# Designing a minibinder for a TACK group 2-oxoglutarate oxidoreductase

The target was a 2-oxoglutarate oxidoreductase from the TACK group, possibly a single domain of it.

Target sequence: MRREILLAGRGGQGILLLGHVLGIAAAKYGNLYVTGTEAYDAETRGGDSRADLIIADTEGELDYMKVRKADIALFMHPIQARKYSTLVAKDALVFIDSTFTYQDLPSSWKITSAPYTKLSEHVFSTPRIANMIALGHMVKVAGIVSPESIRQAIRTVVKKEWIEKDIEAFNYGMNIS

Starting binder sequence: DPLSEQIDVFMDVSSDAVEIIVTQDDERGVAEIILRFADGRRLRVLIRQDGGTVTYALLPLDN

Folding the sequences together gives this model.
């Protein structure tokens, strides 16, 4: 098993944190081999944010390279869905935040959508945890790692004051139909 | 710089490790962290900073 996973959105949407949570869940708690690539970006005011992960059950399937054709993609904003569309494989599982409007998405994508940002605001009274809602939806549909591995990774990676709320958001995302 | 920050991120994940070995080469922008946990499992973390890009690997060692 080998998965190429592309996570992308605007700065401030917690994309890099998602990459770390997913990578730690896979490796530390799932006993899988992971490479990750991320651009260091000090700007949070609408810059581009991207995290690439390659997850495999054997070390020999890792090449320490960026995502070239993602099997799974999460786009938290339309700009990145357009910008990185050529990095997404035909028939890939693609998750989009339907709070925003998208145009001209490839018809080959197997799109799953929910309004992660709206749900974060309305259910949790903060836009901050839309990323964890999206992660829950993605794990439910794509089955990258076990949900318990993700919860353990959240407890490890996320700041203590946010652990409970991030787990609640992840669990909420797991229950989106 | 980003290399030290990335080491700190993965050191946070090591809070339950019983042994931690860090090797850092600032000239080449690379670091290695080897973690051993109470159940005997080990995890190798490789980090490379290359300009504005950070690449990392998380490699279970007990298989």
């Amino acid at each position: 098993m080998r998965r190429e996973i592309l996570l992308a959105g605007r700065g401030g949407q917690g994309i890099l944190l998602l990459g770390h949570v997913l990578g730690i869940a896979a490796a530390k708690y799932g006993n899988l081999y992971v490479t990750g690539t991320e651009a260091y970006d000090a700007e949070t005011r609408g810059g581009d944010s991207r995290a690439d992960l390659i997850i495999a059950d054997t070390e020999g399937e890792l090449d320490y390279m960026k995502v070239r054709k993602a099997d799974i993609a999460l786009f938290m904003h339309p700009i990145q869905a357009r910008k990185y569309s050529t990095l997404v494989a035909k028939d890939a599982l693609v998750f989009i935040d339907s709070t925003f409007t998208y145009q001209d998405l490839p018809s080959s994508w197997k799109i799953t959508s929910a309004p992660y940002t709206k749900l974060s605001e309305h259910v949790f009274s903060t836009p901050r945890i839309a990323n964890m809602i999206a992660l829950g939806h993605m794990v439910k549909v794509a089955g990258i790692v076990s949900p318990e591995s993700i919860r353990q990774a959240i407890r490890t990676v996320v700041k203590k004051e946010w652990i409970e709320k991030d787990i609640e958001a992840f669990n909420y995302g797991m229950n989106i139909s | 710089d980003p290399l030290s920050e990335q080491i700190d991120v993965f050191m946070d994940v090591s809070s339950d490790a019983v042994e931690i070995i860090v090797t850092q080469d600032d000239e080449r922008g690379v670091a290695e962290i080897i973690l051993r946990f109470a159940d005997g499992r080990r995890l190798r973390v490789l980090i490379r900073q290359d300009g504005g890009t950070v690449t990392y690997a998380l490699l279970p060692l007990d298989n």

All structures and effects described here were predicted by modelling, and none was tested experimentally.

## The binder's fourth strand

The first mutant changed leucine 59 to glycine, at a position that rested against target Tyr33 and Glu59. With this change, the binder was predicted to hold the target less firmly than the starting design, which remained the baseline. Gly59 only grazed the target, and binder Asn63 lost its hydrogen bond to target Asn31. Removing the side chain probably sacrificed packing and loosened the end of the strand.

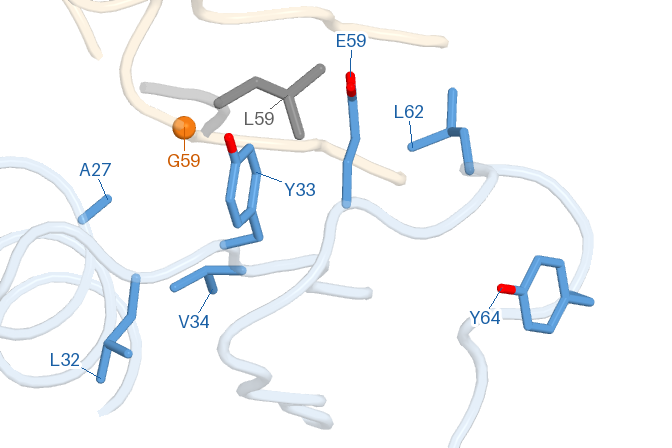
Leucine 59 to glycine near target Tyr33 and Glu59, with the old side chain in gray, the new residue in orange and target residues in blue. Only one of the repeated predictions is pictured each time, with dashes for its possible hydrogen bonds; the discussion ignores those that don't recur across predictions.

The next mutant combined arginine 41 to glutamate with tyrosine 56 to alanine. Arg41 had hydrogen-bonded to the backbone of target Lys28, while Tyr56 had lain against target His20 and Gly36 and paired with the Gly36 backbone. Predicted binding was severely impaired. The model could not place the binder reliably, so neither change could be blamed individually.

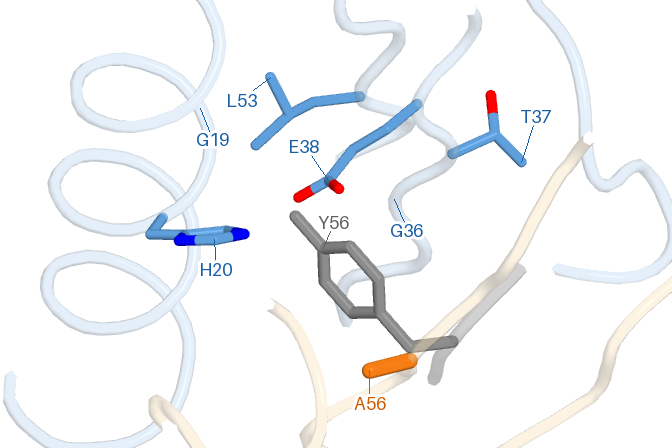
Tyrosine 56 to alanine, with target His20, Gly36 and Glu38.

Tyrosine 56 to serine was then paired with alanine 57 to methionine, where the alanine had only brushed target Val34 and Thr35. Modelled binding deteriorated sharply. Ser56 kept the backbone hydrogen bond but lost the ring's packing, while Met57 reached target Thr35, Leu62 and Tyr64. Backbone pairing may have been insufficient without the ring, although the methionine could also have contributed.

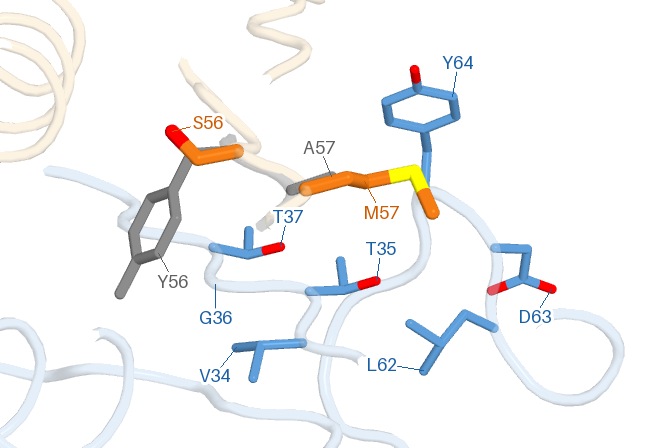
Tyrosine 56 to serine and alanine 57 to methionine, with target Thr35, Gly36, Leu62 and Tyr64.

## Around target Lys28

Phenylalanine 37 to tyrosine altered a second-strand residue that leaned on target Lys28. The change was predicted to stabilize binding, and this mutant became the baseline. Tyr37 kept the same contact, while binder Asp12 gained one with target Val157 and binder Val13 lost one with target Thr156. A hydroxyl might suit the surroundings of a lysine, but no new hydrogen bond appeared to explain the gain.

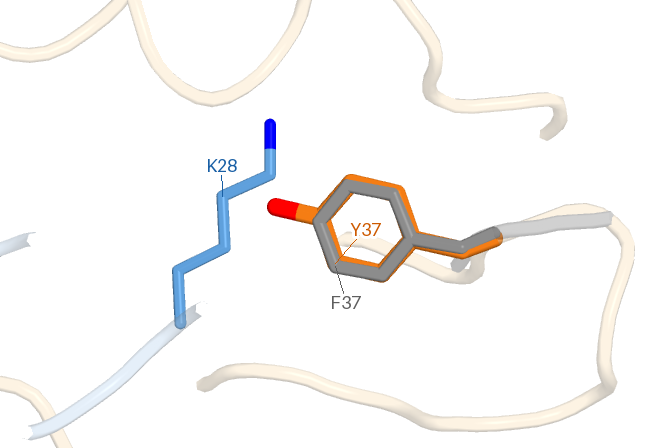
Phenylalanine 37 to tyrosine beside target Lys28.

Aspartate 16 to glutamine came together with valine 54 to lysine. Asp16 had formed a salt bridge with target Lys28, and Val54 had met target Glu38 through packing and a backbone hydrogen bond. Introducing the pair brought a decline in predicted binding. Gln16 barely reached the target, and Lys54 kept the valine's contacts without forming a salt bridge to Glu38. The lost charge pair was a plausible cause, but the lysine could not be excluded.

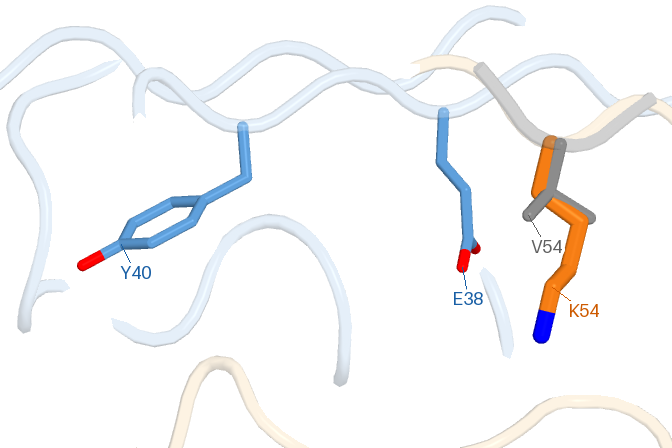
Valine 54 to lysine, with target Glu38 and Tyr40.

In the binder's helix, aspartate 12 to threonine accompanied valine 13 to methionine. Asp12 had touched target Val157, while Val13 had rested on target Ile24 and made a backbone hydrogen bond to target Lys28. With both changes, the binder was predicted to hold the target more firmly, and they joined Tyr37 in the baseline.

Thr12 contacted both Thr156 and Val157 of the target, and Met13 added packing against Lys28. Nearby, binder Gln6, Val9 and Phe10 engaged target His20 and Ile24. An uncharged residue beside valine and a longer nonpolar one along the lysine's hydrocarbon stem probably seated the helix better, though their contributions were not separated.

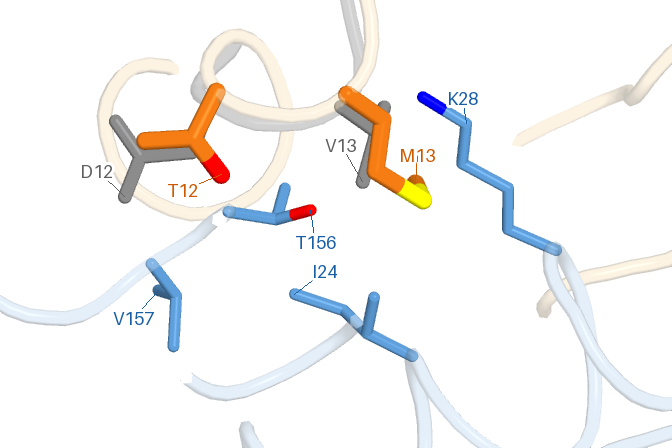
Valine 13 to methionine and aspartate 12 to threonine, with target Ile24, Lys28, Thr156 and Val157.

Arginine 41 to lysine revisited the hydrogen bond to the backbone of target Lys28. Predicted binding was preserved, and the baseline stayed unchanged. Lys41 made no lasting contact with the target, suggesting that this bond was dispensable, at least while the positive charge remained.

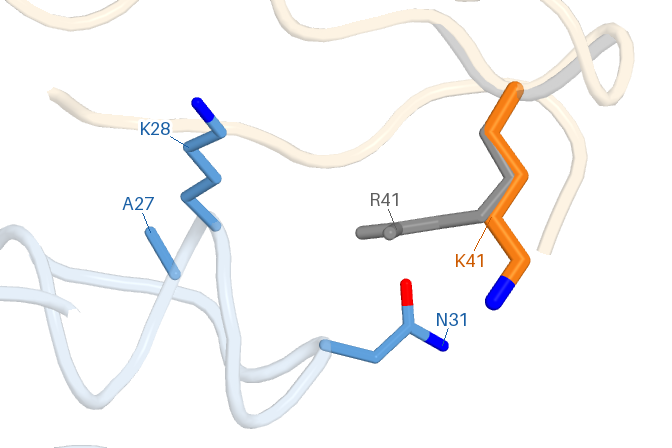
Arginine 41 to lysine, with target Ala27, Lys28 and Asn31.

Leucine 43 to glutamine replaced a third-strand residue that also lay against target Lys28. Computed binding deteriorated greatly. Gln43 only skimmed target Ala27 and Lys28, and binder Gln6, Val9 and Phe10 lost their contacts with target His20 and Ile24. The damage may have come from a shift of the helix more than from the local loss of packing.

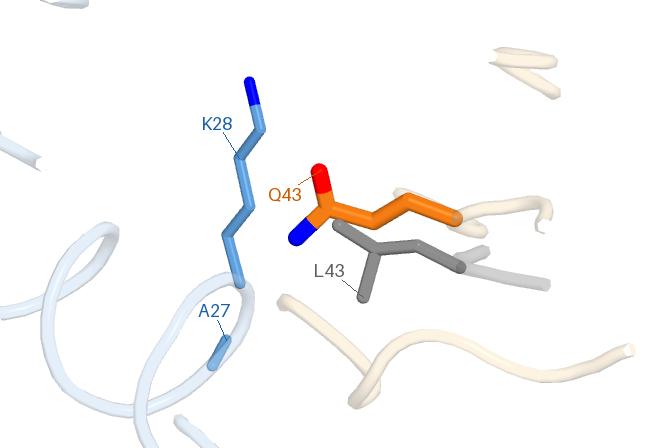
Leucine 43 to glutamine, with target Ala27 and Lys28.

## Along the target's helix and paired strand

Valine 9 to glutamate was combined with leucine 58 to phenylalanine. Val9 had touched target His20, while Leu58 had nestled among target Gly23, Ala27 and Val34 and paired with the Val34 backbone. The combination was predicted to destabilize binding. Glu9 hydrogen-bonded to His20 and Phe58 additionally reached target Ile24, but binder Gln6, Phe10 and Thr12 each lost a contact. Either the new charge or the bulkier ring may have displaced the helix.

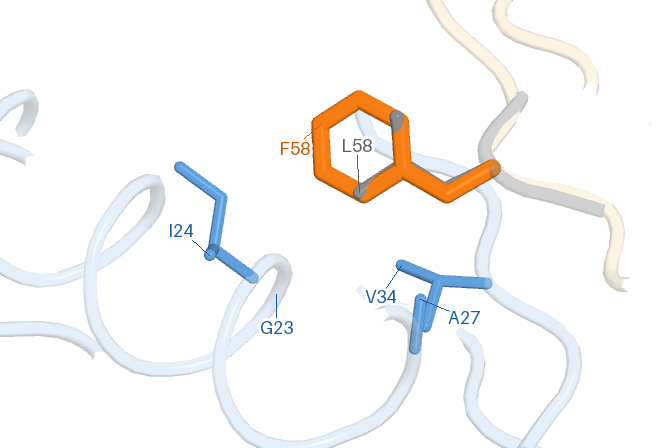
Leucine 58 to phenylalanine among target Gly23, Ile24, Ala27 and Val34.

Leucine 43 to aspartate returned to the leucine beside target Lys28. Introducing it produced no real shift in predicted binding, and it was not carried forward. Like glutamine, aspartate scarcely touched the target, but here binder Val9 and Phe10 kept their contacts. Leucine's own packing therefore seemed nonessential, although the local contacts did not explain why the two replacements differed so much.

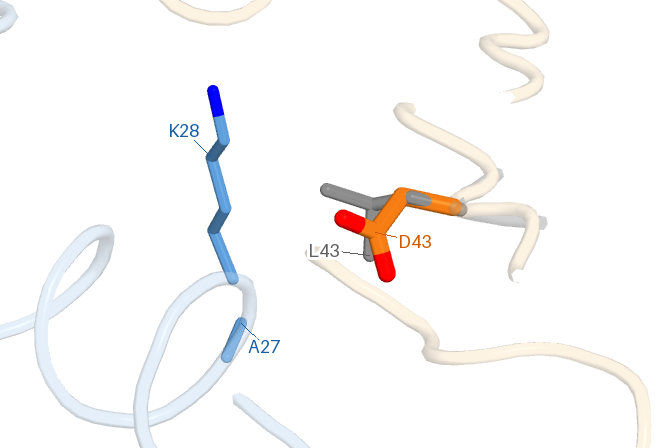
Leucine 43 to aspartate, with target Ala27 and Lys28.

Another mutant joined arginine 36 to glutamate with glycine 52 to aspartate. Arg36 had no persistent target contact, and Gly52, in a loop, paired with the backbone of target Tyr40. The binder was predicted to hold the target just as firmly, and the baseline was kept. Glu36 made no steady contact either, and Asp52 retained the backbone bond, which presumably did not require glycine.

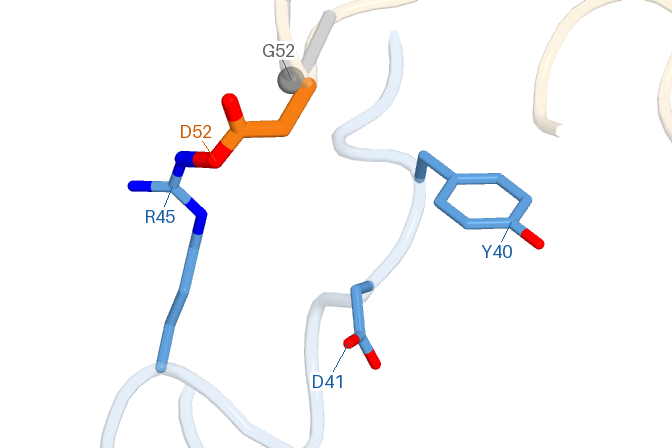
Glycine 52 to aspartate, with target Tyr40, Asp41 and Arg45.

Glutamine 6 to tyrosine was tried alongside valine 54 to lysine. Gln6 had hydrogen-bonded to target His20, and Val54 had paired with the backbone of target Glu38. Modelled binding was impaired. Tyr6 hydrogen-bonded to Glu38 instead, Lys54 also lay against Glu38, and binder Phe10 lost target Ile24. Both mutants containing Lys54 had now fared worse, casting suspicion on it without isolating its effect.

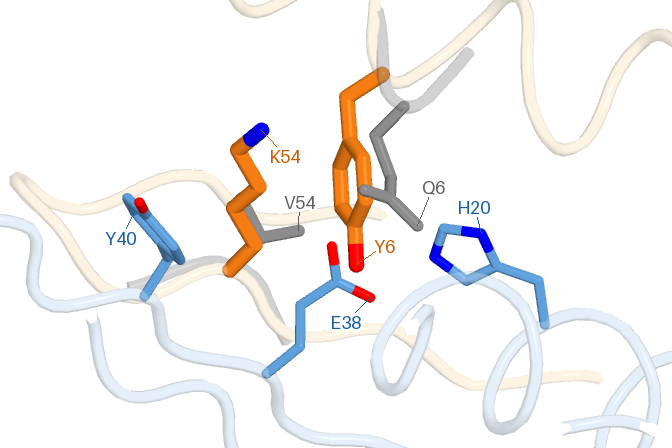
Valine 54 to lysine and glutamine 6 to tyrosine, with target His20, Glu38 and Tyr40.

Valine 54 to leucine and alanine 57 to leucine enlarged two strand residues, the first paired with target Glu38 and the second lightly touching target Val34 and Thr35. Predicted binding remained comparable, so neither change was adopted. Leu54 kept its backbone bond and reached target Tyr40, while Leu57 met target Thr35 and Met65. There appeared to be room for these larger side chains, but no net benefit.

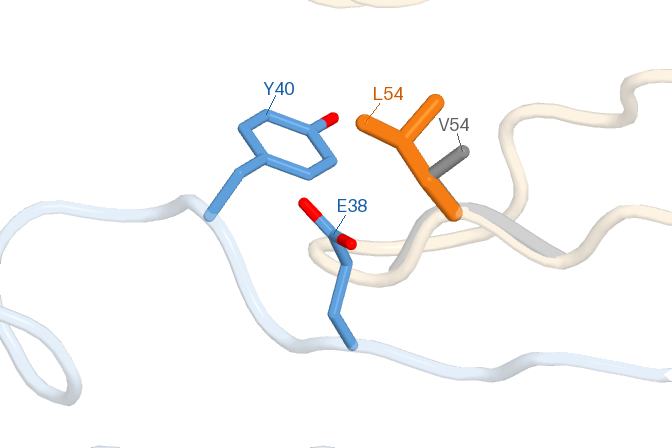
Valine 54 to leucine, with target Glu38 and Tyr40.

Glutamine 6 to alanine removed the side chain that hydrogen-bonded to target His20. The change was predicted to be neutral for binding, leaving the baseline in place. Ala6 merely brushed target Tyr40. The hydrogen bond apparently contributed little, so its loss was unlikely to explain the earlier declines by itself.

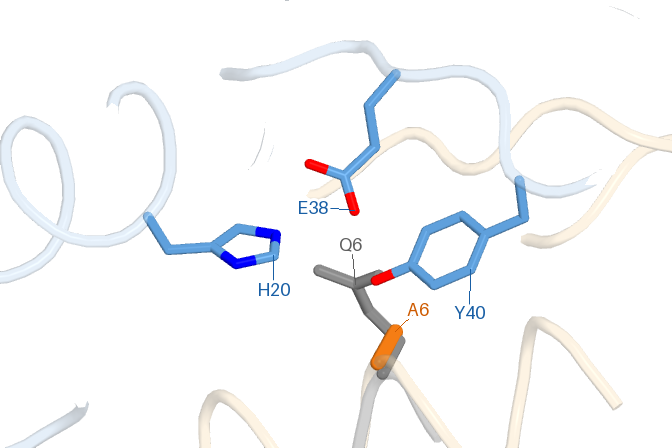
Glutamine 6 to alanine, with target His20, Glu38 and Tyr40.

Aspartate 16 to phenylalanine was paired with leucine 58 to asparagine, altering both the salt bridge to target Lys28 and the packing among target Gly23, Ala27 and Val34. Introducing them brought a steep decline in predicted binding, and no dependable bound structure emerged. Losing a charge pair and putting an amide in a nonpolar hollow could each have been costly.

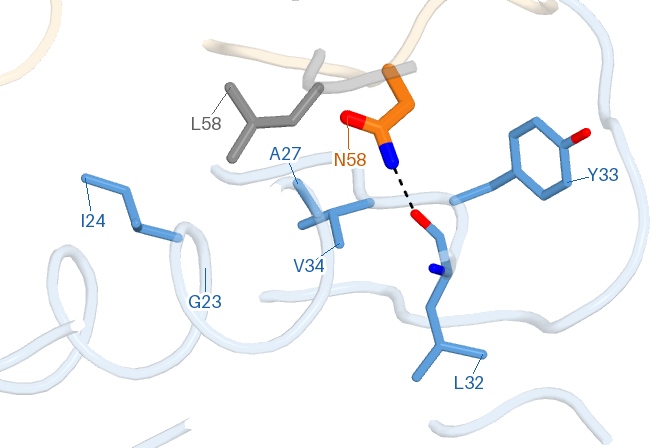
Leucine 58 to asparagine, with target Gly23, Ile24, Ala27 and Val34.

Tyrosine 56 to methionine exchanged the ring lying over target Gly36 for a flexible chain. With this change alone, the binder was predicted to hold the target far less firmly. Met56 kept the backbone hydrogen bond but lost the packing on Gly36. Glycine leaves the backbone exposed, and a flat ring probably covered it better than methionine could, consistent with the large losses in the alanine and serine mutants.

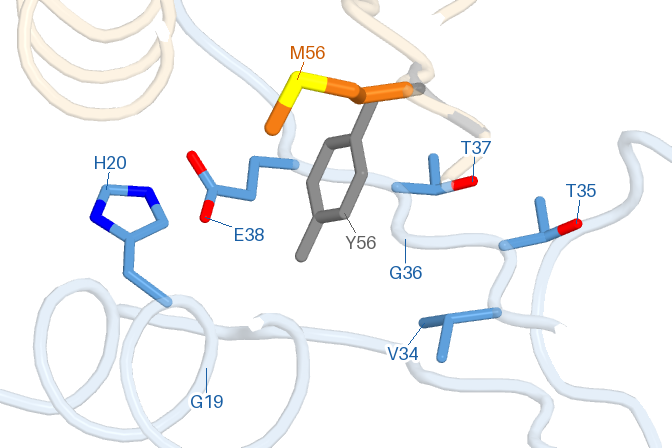
Tyrosine 56 to methionine, with target Gly19, His20, Gly36 and Glu38.

## The whole interface

The best design carried phenylalanine 37 to tyrosine, aspartate 12 to threonine and valine 13 to methionine. Its predicted binding was far better than that of the starting design, and its interface was modelled with confidence.

Final binder sequence: DPLSEQIDVFMTMSSDAVEIIVTQDDERGVAEIILRYADGRRLRVLIRQDGGTVTYALLPLDN

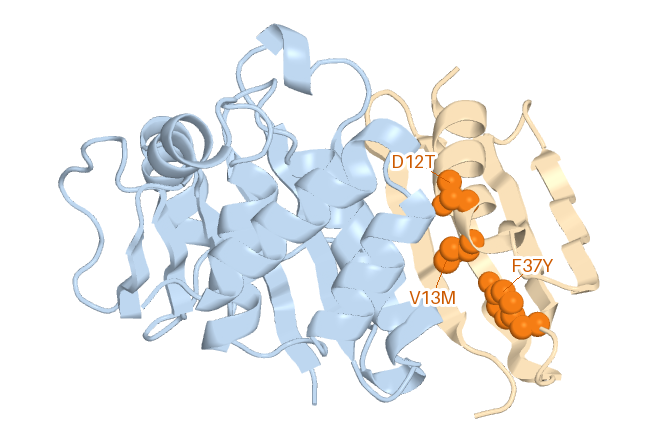
The final complex, with the target in pale blue, the binder in pale orange and the side chains that differ from the start as orange spheres.

The predictions favored a binder whose residues 52, 54, 56 and 58 paired with the backbone of target Tyr40, Glu38, Gly36 and Val34. Along that strand, they favored tyrosine at 56, leucine at 59 and, on evidence from double mutants only, leucine at 58. Around target Ile24, Lys28, Thr156 and Val157, they preferred binder Thr12 and Met13 together, aromatic Tyr37 and, less certainly, a negative charge at 16.

Binder positions 6, 36, 41, 52 and 57 tolerated some substitution. The changes to avoid were removing the ring at 56, glycine at 59, glutamine at 43 and possibly lysine at 54.